The starting design is a helical minibinder that lays its first and third helices against the target, a helix-turn-helix domain-containing protein. The structures and binding outcomes described here are computer predictions, not measurements.

Target: MPKTLPRSTNAPATAAAAQRGPLATPAEVAAYLGVPVKTLYQWKYRGIGPSVHKVGRHLRYRWPEVDAWLDAQTSYDLTA

Starting design: QNEEEEEEELELELGLLILEYILNKLFKILKKADKKARKMSKKGAKKIRKMAIREGRKIVEEQAKKYGKKAPKAIEIVDDFLDFVEEEVNQ

Modelled complex:
Amino acid sequence: MPKTLPRSTNAPATAAAAQRGPLATPAEVAAYLGVPVKTLYQWKYRGIGPSVHKVGRHLRYRWPEVDAWLDAQTSYDLTA
Amino acid sequence: QNEEEEEEELELELGLLILEYILNKLFKILKKADKKARKMSKKGAKKIRKMAIREGRKIVEEQAKKYGKKAPKAIEIVDDFLDFVEEEVNQ
Repeated sequence: MPKTLPRSTNAPATAAAAQRGPLATPAEVAAYLGVPVKTLYQWKYRGIGPSVHKVGRHLRYRWPEVDAWLDAQTSYDLTA
Repeated sequence: QNEEEEEEELELELGLLILEYILNKLFKILKKADKKARKMSKKGAKKIRKMAIREGRKIVEEQAKKYGKKAPKAIEIVDDFLDFVEEEVNQ
């Protein structure tokens, strides 16, 4: 099954197929969020940004965790 | 107690500066390798990109010797970045 729809569907052709997609790479998440890949690594250093998992030596994201983080960004951003 | 918090904040700021410095340096090395790779065969292009990754890892090793105890998180993240780049090169 090809990994299509990494930015989660606005028309989930099949919700099961979209949810079964492979884990996201840093490149895919960066493209989805519209930020440079290095920004994800800067966020990881600061402990902010989407939850990320290390699978072997590789960073991988779960799309629901990326979207949950993005949902938290929809309120205005309070910095302490 | 305030001195302890200021030292921790300084160490975090130092780590971020180290991270930025290394990432920018790696980015420059990789861009130069990509420019060279565009003039070469597929095999030659892959070799040039792998040599750039090896050059990048030497820089990270040098920074880890200097700052690995004070900024281990920054070193870990640049290693993660190089692993990402290597994966991209290997498809």

Leucines on the binder's first helix cover the target's Tyr45, while Glu20 and Asn24 hydrogen-bond to the target's Gln42 and Lys38. The third helix runs past the target's Tyr45 and Tyr41, then presents acidic side chains to its Lys44, Lys54, Arg57 and Arg60. Each trial modifies the best design so far, the parent.

The first trial is Glu87→Phe. The binder's glutamate lies against the target's His58, hydrogen-bonds to it and forms a salt bridge with Arg60. Introduced into the parent, the substitution produces a large loss in predicted binding. No reliable pose emerges, probably because a phenyl ring can replace neither polar interaction.

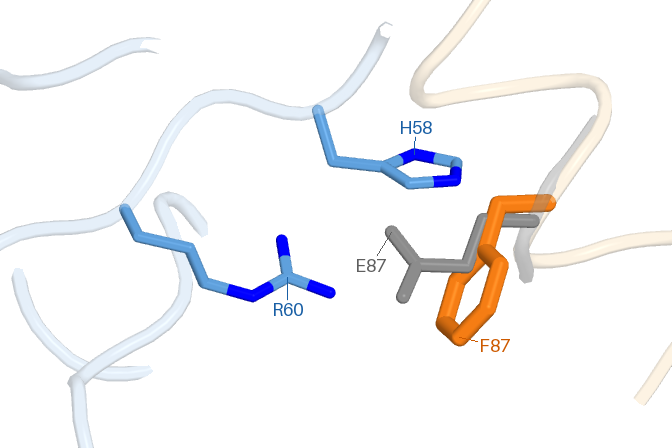
Glu87→Phe beside the target's His58 and Arg60, with the old side chain gray, the new one orange and target residues blue. Throughout, dashed lines are the polar contacts of just the one model drawn; only those that persist from model to model count as bonds in the text.

Next come Leu16→Tyr and Lys73→Glu. Both original residues touch the target's Tyr45, and the lysine also hydrogen-bonds to its backbone. Honestly, the double mutant looks like a big step backward in the prediction. Its placement is uncertain, and either the added bulk or the charge reversal could be responsible.

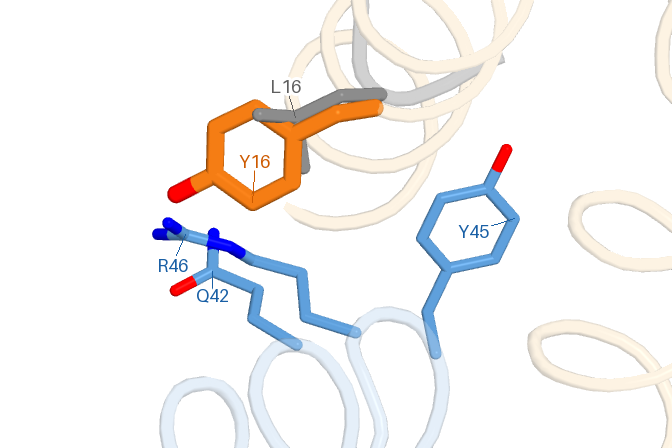
Leu16→Tyr with the target's Gln42, Tyr45 and Arg46.

Glu88→Asp shortens a side chain that only grazes the target's Ala27. What this does to predicted binding is reduce it. Asp88 makes no consistent contact, while the binder's Glu13 gains a salt bridge to the target's Arg46. The contacts do not explain the loss, though aspartate's lower helix propensity might contribute.

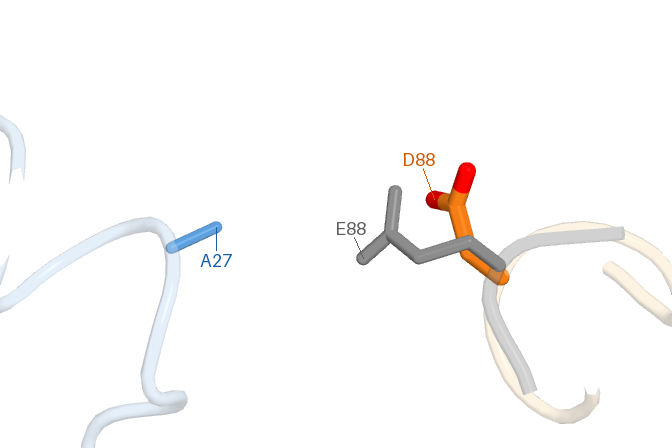
Glu88→Asp near the target's Ala27.

Glu87→Gln returns to the glutamate that engages the target's His58 and Arg60. The binder carrying it is predicted to underperform the parent by a wide margin, and has no dependable pose. Glutamine keeps the length and can still hydrogen-bond, so the missing negative charge is the likely cause.

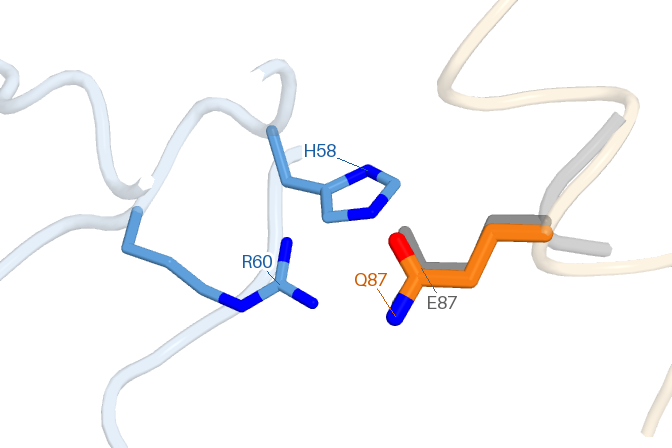
Glu87→Gln with the target's His58 and Arg60.

Leu16→Ala and Asp83→Ser trim a leucine resting on the target's Tyr45 and an aspartate salt-bridged to its Arg57. Together they produce no net change in predicted binding. Ala16 still touches Tyr45 and adds a backbone hydrogen bond, while Ser83 only brushes the arginine. The binder's Asp80 loses the target's Lys44 and Leu59, but Glu76 pairs with the target's Lys54, and the binder's own Arg57 no longer sits near the target's. Gains and losses may cancel, and the parent stays.

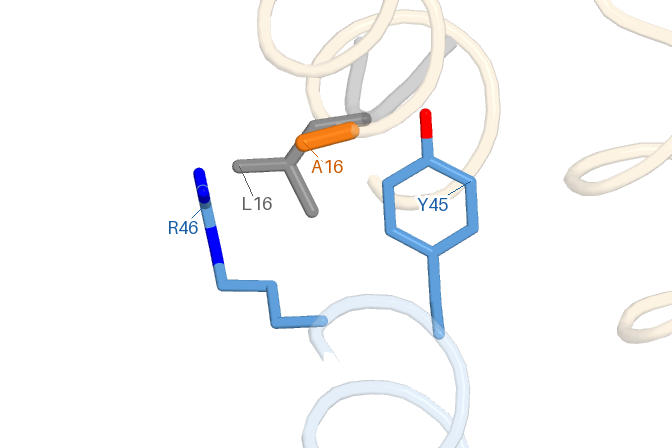
Leu16→Ala beside the target's Tyr45 and Arg46.

Glu87→Asp and Glu88→Leu alter the partner of the target's His58 and Arg60, along with its neighbor near Ala27. This mutant looks like a step backward in the model. Asp87 keeps the histidine hydrogen bond but loses the packing and the salt bridge, and Leu88 finds no steady partner. Aspartate may be too short to reach Arg60, although the leucine could share the blame.

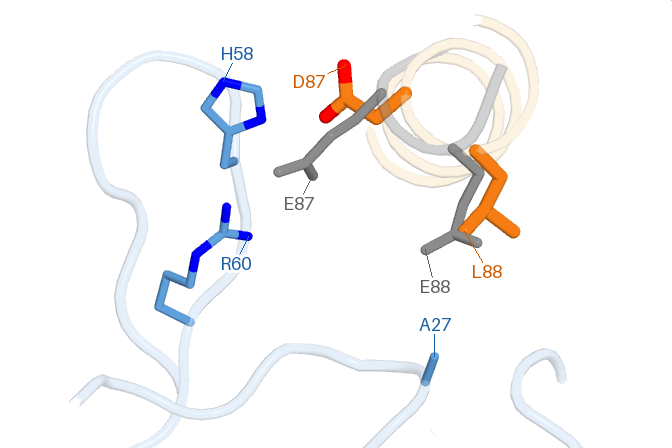
Glu87→Asp and Glu88→Leu with the target's Ala27, His58 and Arg60.

Phe27→Met changes a first-helix residue with no consistent target contact. The predicted effect is to improve binding, and this variant becomes the parent. Met27 lightly touches the target's Lys38, yet the binder's Leu19, Asn24 and Glu86 lose their respective contacts with the target's Gln42, Lys38 and Arg57. A flexible side chain may fit this edge better, but the contacts hardly account for the gain.

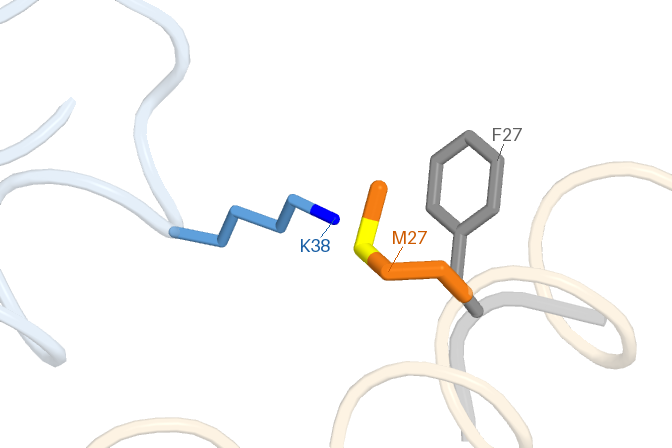
Phe27→Met next to the target's Lys38.

Lys73→Val replaces the lysine that lies along the target's Tyr45 and hydrogen-bonds to its backbone. This binder falls far short of the parent in predicted binding and cannot be placed with confidence. Valine, like the glutamate tried earlier, lacks lysine's reach and side-chain donor, which suggests that these matter.

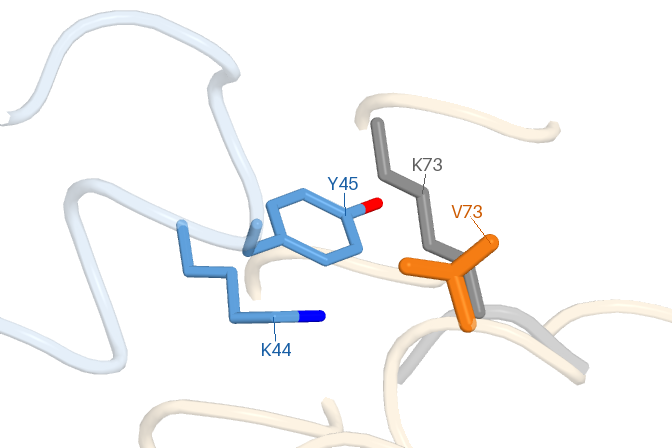
Lys73→Val, laid onto the earlier design's pose, with the target's Lys44 and Tyr45.

Leu12→Met and Glu20→Thr come together. The leucine touches the target's Tyr45 and makes a backbone hydrogen bond with it, while the glutamate hydrogen-bonds to Gln42. The pair produces a gain in predicted binding and is carried forward. Both new residues keep those interactions. The binder's Leu19 and Asn24 recover the target's Gln42 and Lys38, while Leu16 loses a backbone hydrogen bond to Tyr45. The helix may seat better, but neither substitution can be credited alone.

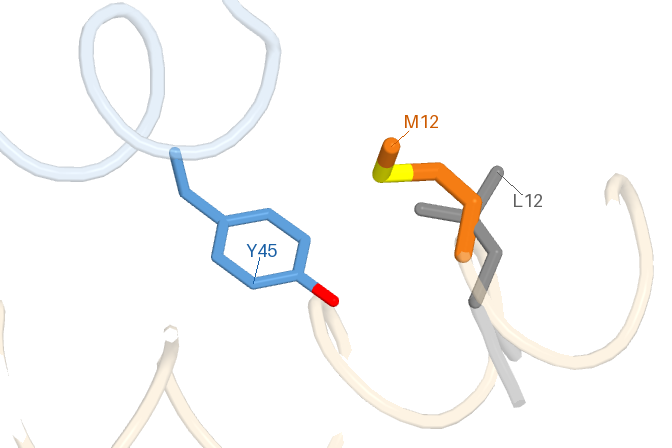
Leu12→Met against the target's Tyr45.

Asn90→Asp adds a charge near the binder's C-terminus, where the asparagine has no lasting target contact. In the prediction it looks like a wash, so the parent stands. The aspartate also finds no partner, presumably being too far from the interface.

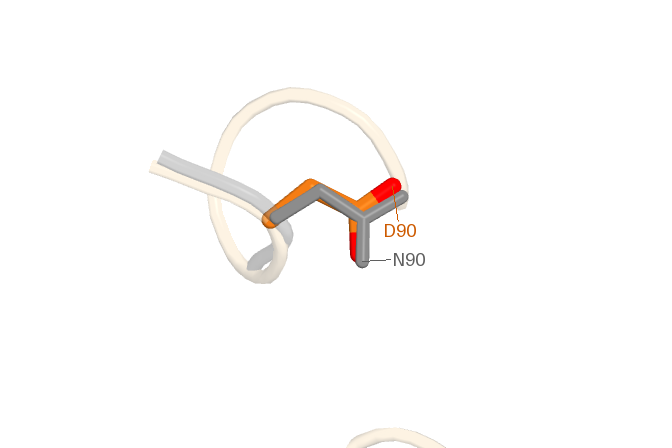
Asn90→Asp, with no target residue close enough to draw.

Leu23→Asp is paired with Ile77→Tyr. The leucine leans on the target's Lys38, and the isoleucine nestles among its Tyr41, Lys44 and Tyr45. What the pair does to predicted binding is reduce it sharply, leaving no trustworthy pose. Tyrosine may overfill that space, or aspartate may be a poor replacement for nonpolar contact along the lysine's chain.

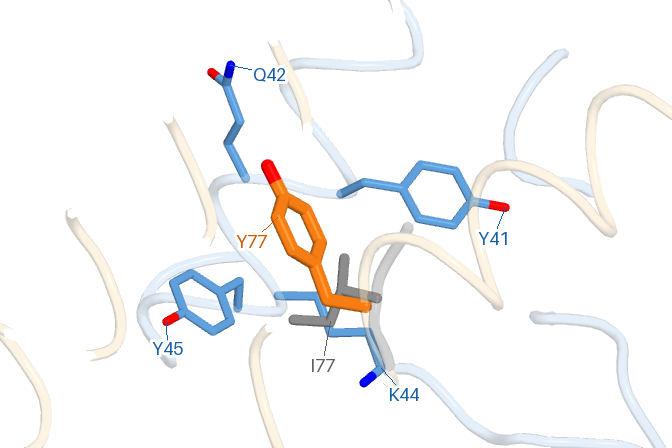
Ile77→Tyr among the target's Tyr41, Gln42, Lys44 and Tyr45.

Ala74→Met enlarges a small residue touching the target's Tyr45. The resulting binder roughly matches the parent in predicted binding and is not kept. Methionine touches the same tyrosine and nothing new, so its extra length apparently fits without adding much.

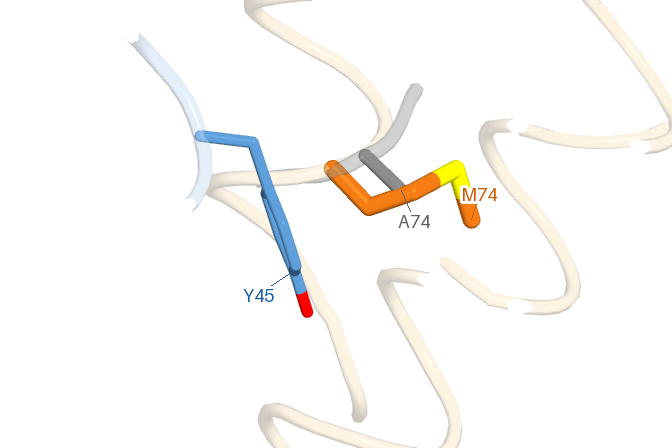
Ala74→Met beside the target's Tyr45.

Gln1→Asn accompanies Phe84→Gln. The N-terminal glutamine has no regular target contact, whereas the phenylalanine sits against the target's Pro26, Ala27 and Val37. Introduced into the parent, they produce a gain in predicted binding, and both are retained. Gln84 hydrogen-bonds to the target's backbone at Arg57 and Leu59 and lies against His58 and Leu59. The binder's Met12 loses its backbone hydrogen bond, and Asp80 loses contact with the target's Tyr41 and Leu59. Asn1 remains unengaged, so the glutamine's new bonds are the likelier explanation, though this trial does not isolate them.

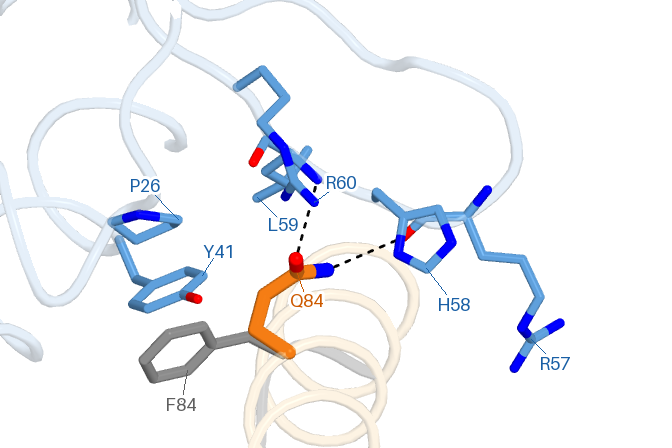
Phe84→Gln, with the old binder laid onto the new pose, near the target's Pro26, Arg57, His58 and Leu59.

Gln84→Ile swaps the amide bonded to the target's Arg57 and Leu59 backbone for a branched hydrocarbon. Honestly, this looks like a major step backward in predicted binding. Ile84 contacts the target's Pro26, His58 and Leu59, and the binder's Asp80 regains Leu59, but the hydrogen bonds are gone. As with phenylalanine, nonpolar contact seems a poor substitute for satisfying those backbone groups.

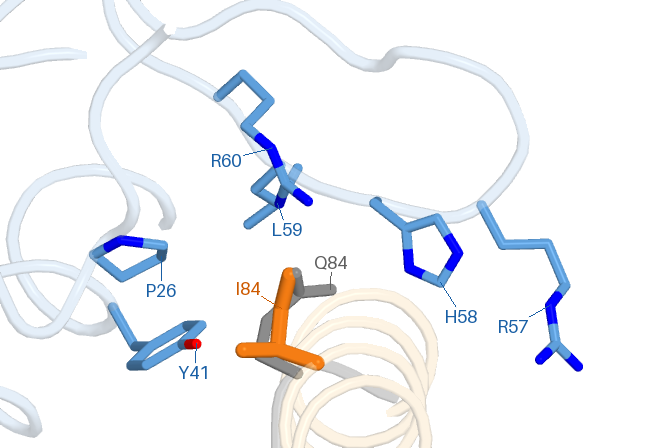
Gln84→Ile with the target's Pro26, Arg57, His58 and Leu59.

Lys42→Tyr and Ile77→Val change a second-helix lysine without steady target contact and the isoleucine among the target's Tyr41, Lys44 and Tyr45. They do essentially nothing to predicted binding, and the parent is unchanged. The binder's Tyr42 stays unengaged, and Val77 gives up Lys44 but holds both target tyrosines. The binder's Ala74 sits closer to Tyr45 and Met12 regains its backbone hydrogen bond, perhaps compensating for the smaller side chain.

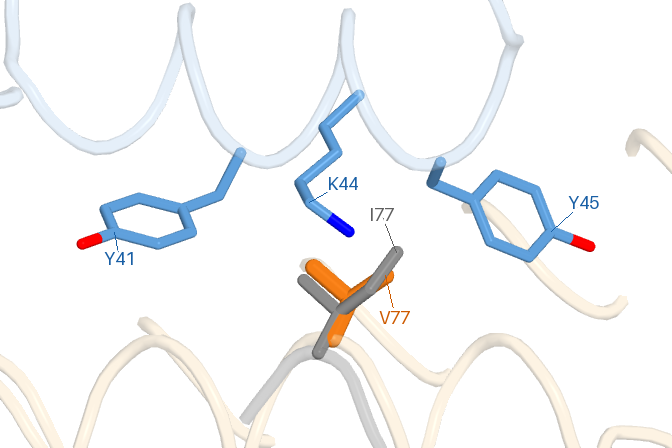
Ile77→Val with the target's Tyr41, Lys44 and Tyr45.

Ala74→Phe and Phe81→Asn replace an alanine just skimming the target's Tyr45 and a ring resting on its Tyr41. This binder is predicted to underperform the parent badly, with no well-defined pose. Losing the aromatic contact is a plausible cause, though a rigid ring might also crowd position 74 where flexible methionine fitted.

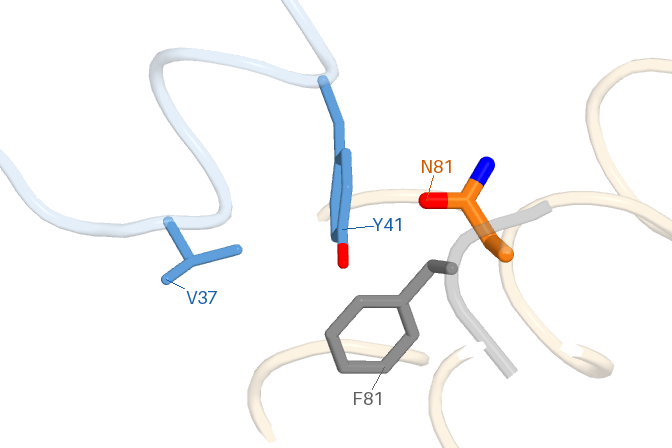
Phe81→Asn near the target's Val37 and Tyr41.

Leu16→His and Leu19→Arg replace leucines that both contact the target's Gln42 and Tyr45, with Leu16 also reaching Arg46. Together they produce a large loss in predicted binding, and the pose becomes unreliable. Polar groups probably suit this covered surface poorly, and arginine adds positive charge near an already basic helix, but their separate effects are unknown.

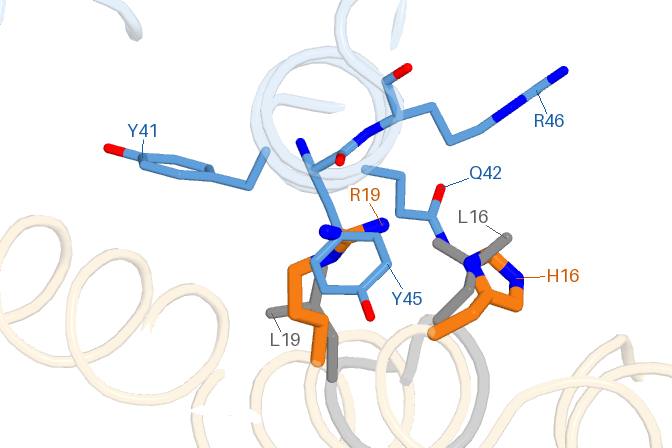
Leu16→His and Leu19→Arg, laid onto the earlier design's pose, with the target's Tyr41, Gln42, Tyr45 and Arg46.

The best design overall carries Gln1→Asn, Leu12→Met, Glu20→Thr, Phe27→Met and Phe84→Gln. It is predicted to bind far better than the start, with a confidently modelled interface.

Final design: NNEEEEEEELEMELGLLILTYILNKLMKILKKADKKARKMSKKGAKKIRKMAIREGRKIVEEQAKKYGKKAPKAIEIVDDFLDQVEEEVNQ

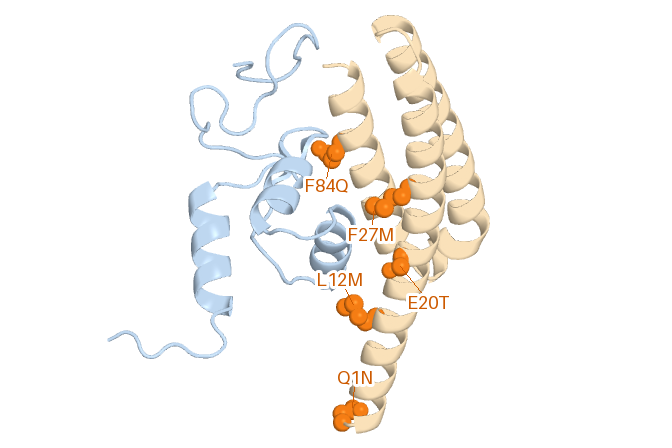
The final complex, with the target pale blue, the binder pale orange and side chains that differ from the start as orange spheres.

The predictions favor a nonpolar cover for the target's Tyr41 and Tyr45, supplied by the binder's Met12, Leu16, Leu19, Ile77 and Phe81. Smaller aliphatic residues appear tolerated at 16 and 77, as does methionine at 74. Alongside, the binder's Thr20 and Asn24 hydrogen-bond to the target's Gln42 and Lys38, with Leu23 and Met27 flanking that lysine.

The clearest preferences are polar. On the binder, they are lysine at 73 for the target's Tyr45 backbone, glutamine at 84 for its Arg57 and Leu59 backbone, and glutamate at 87 for its His58 and Arg60. The binder's Asp80 and Asp83 add salt bridges to this basic surface, though the latter seems more negotiable. The predictions argue against neutralizing position 87, shortening 73 or 88, and making 84 hydrophobic. On the weaker evidence of paired substitutions, they also discourage new aromatic bulk or polar side chains within the nonpolar cover.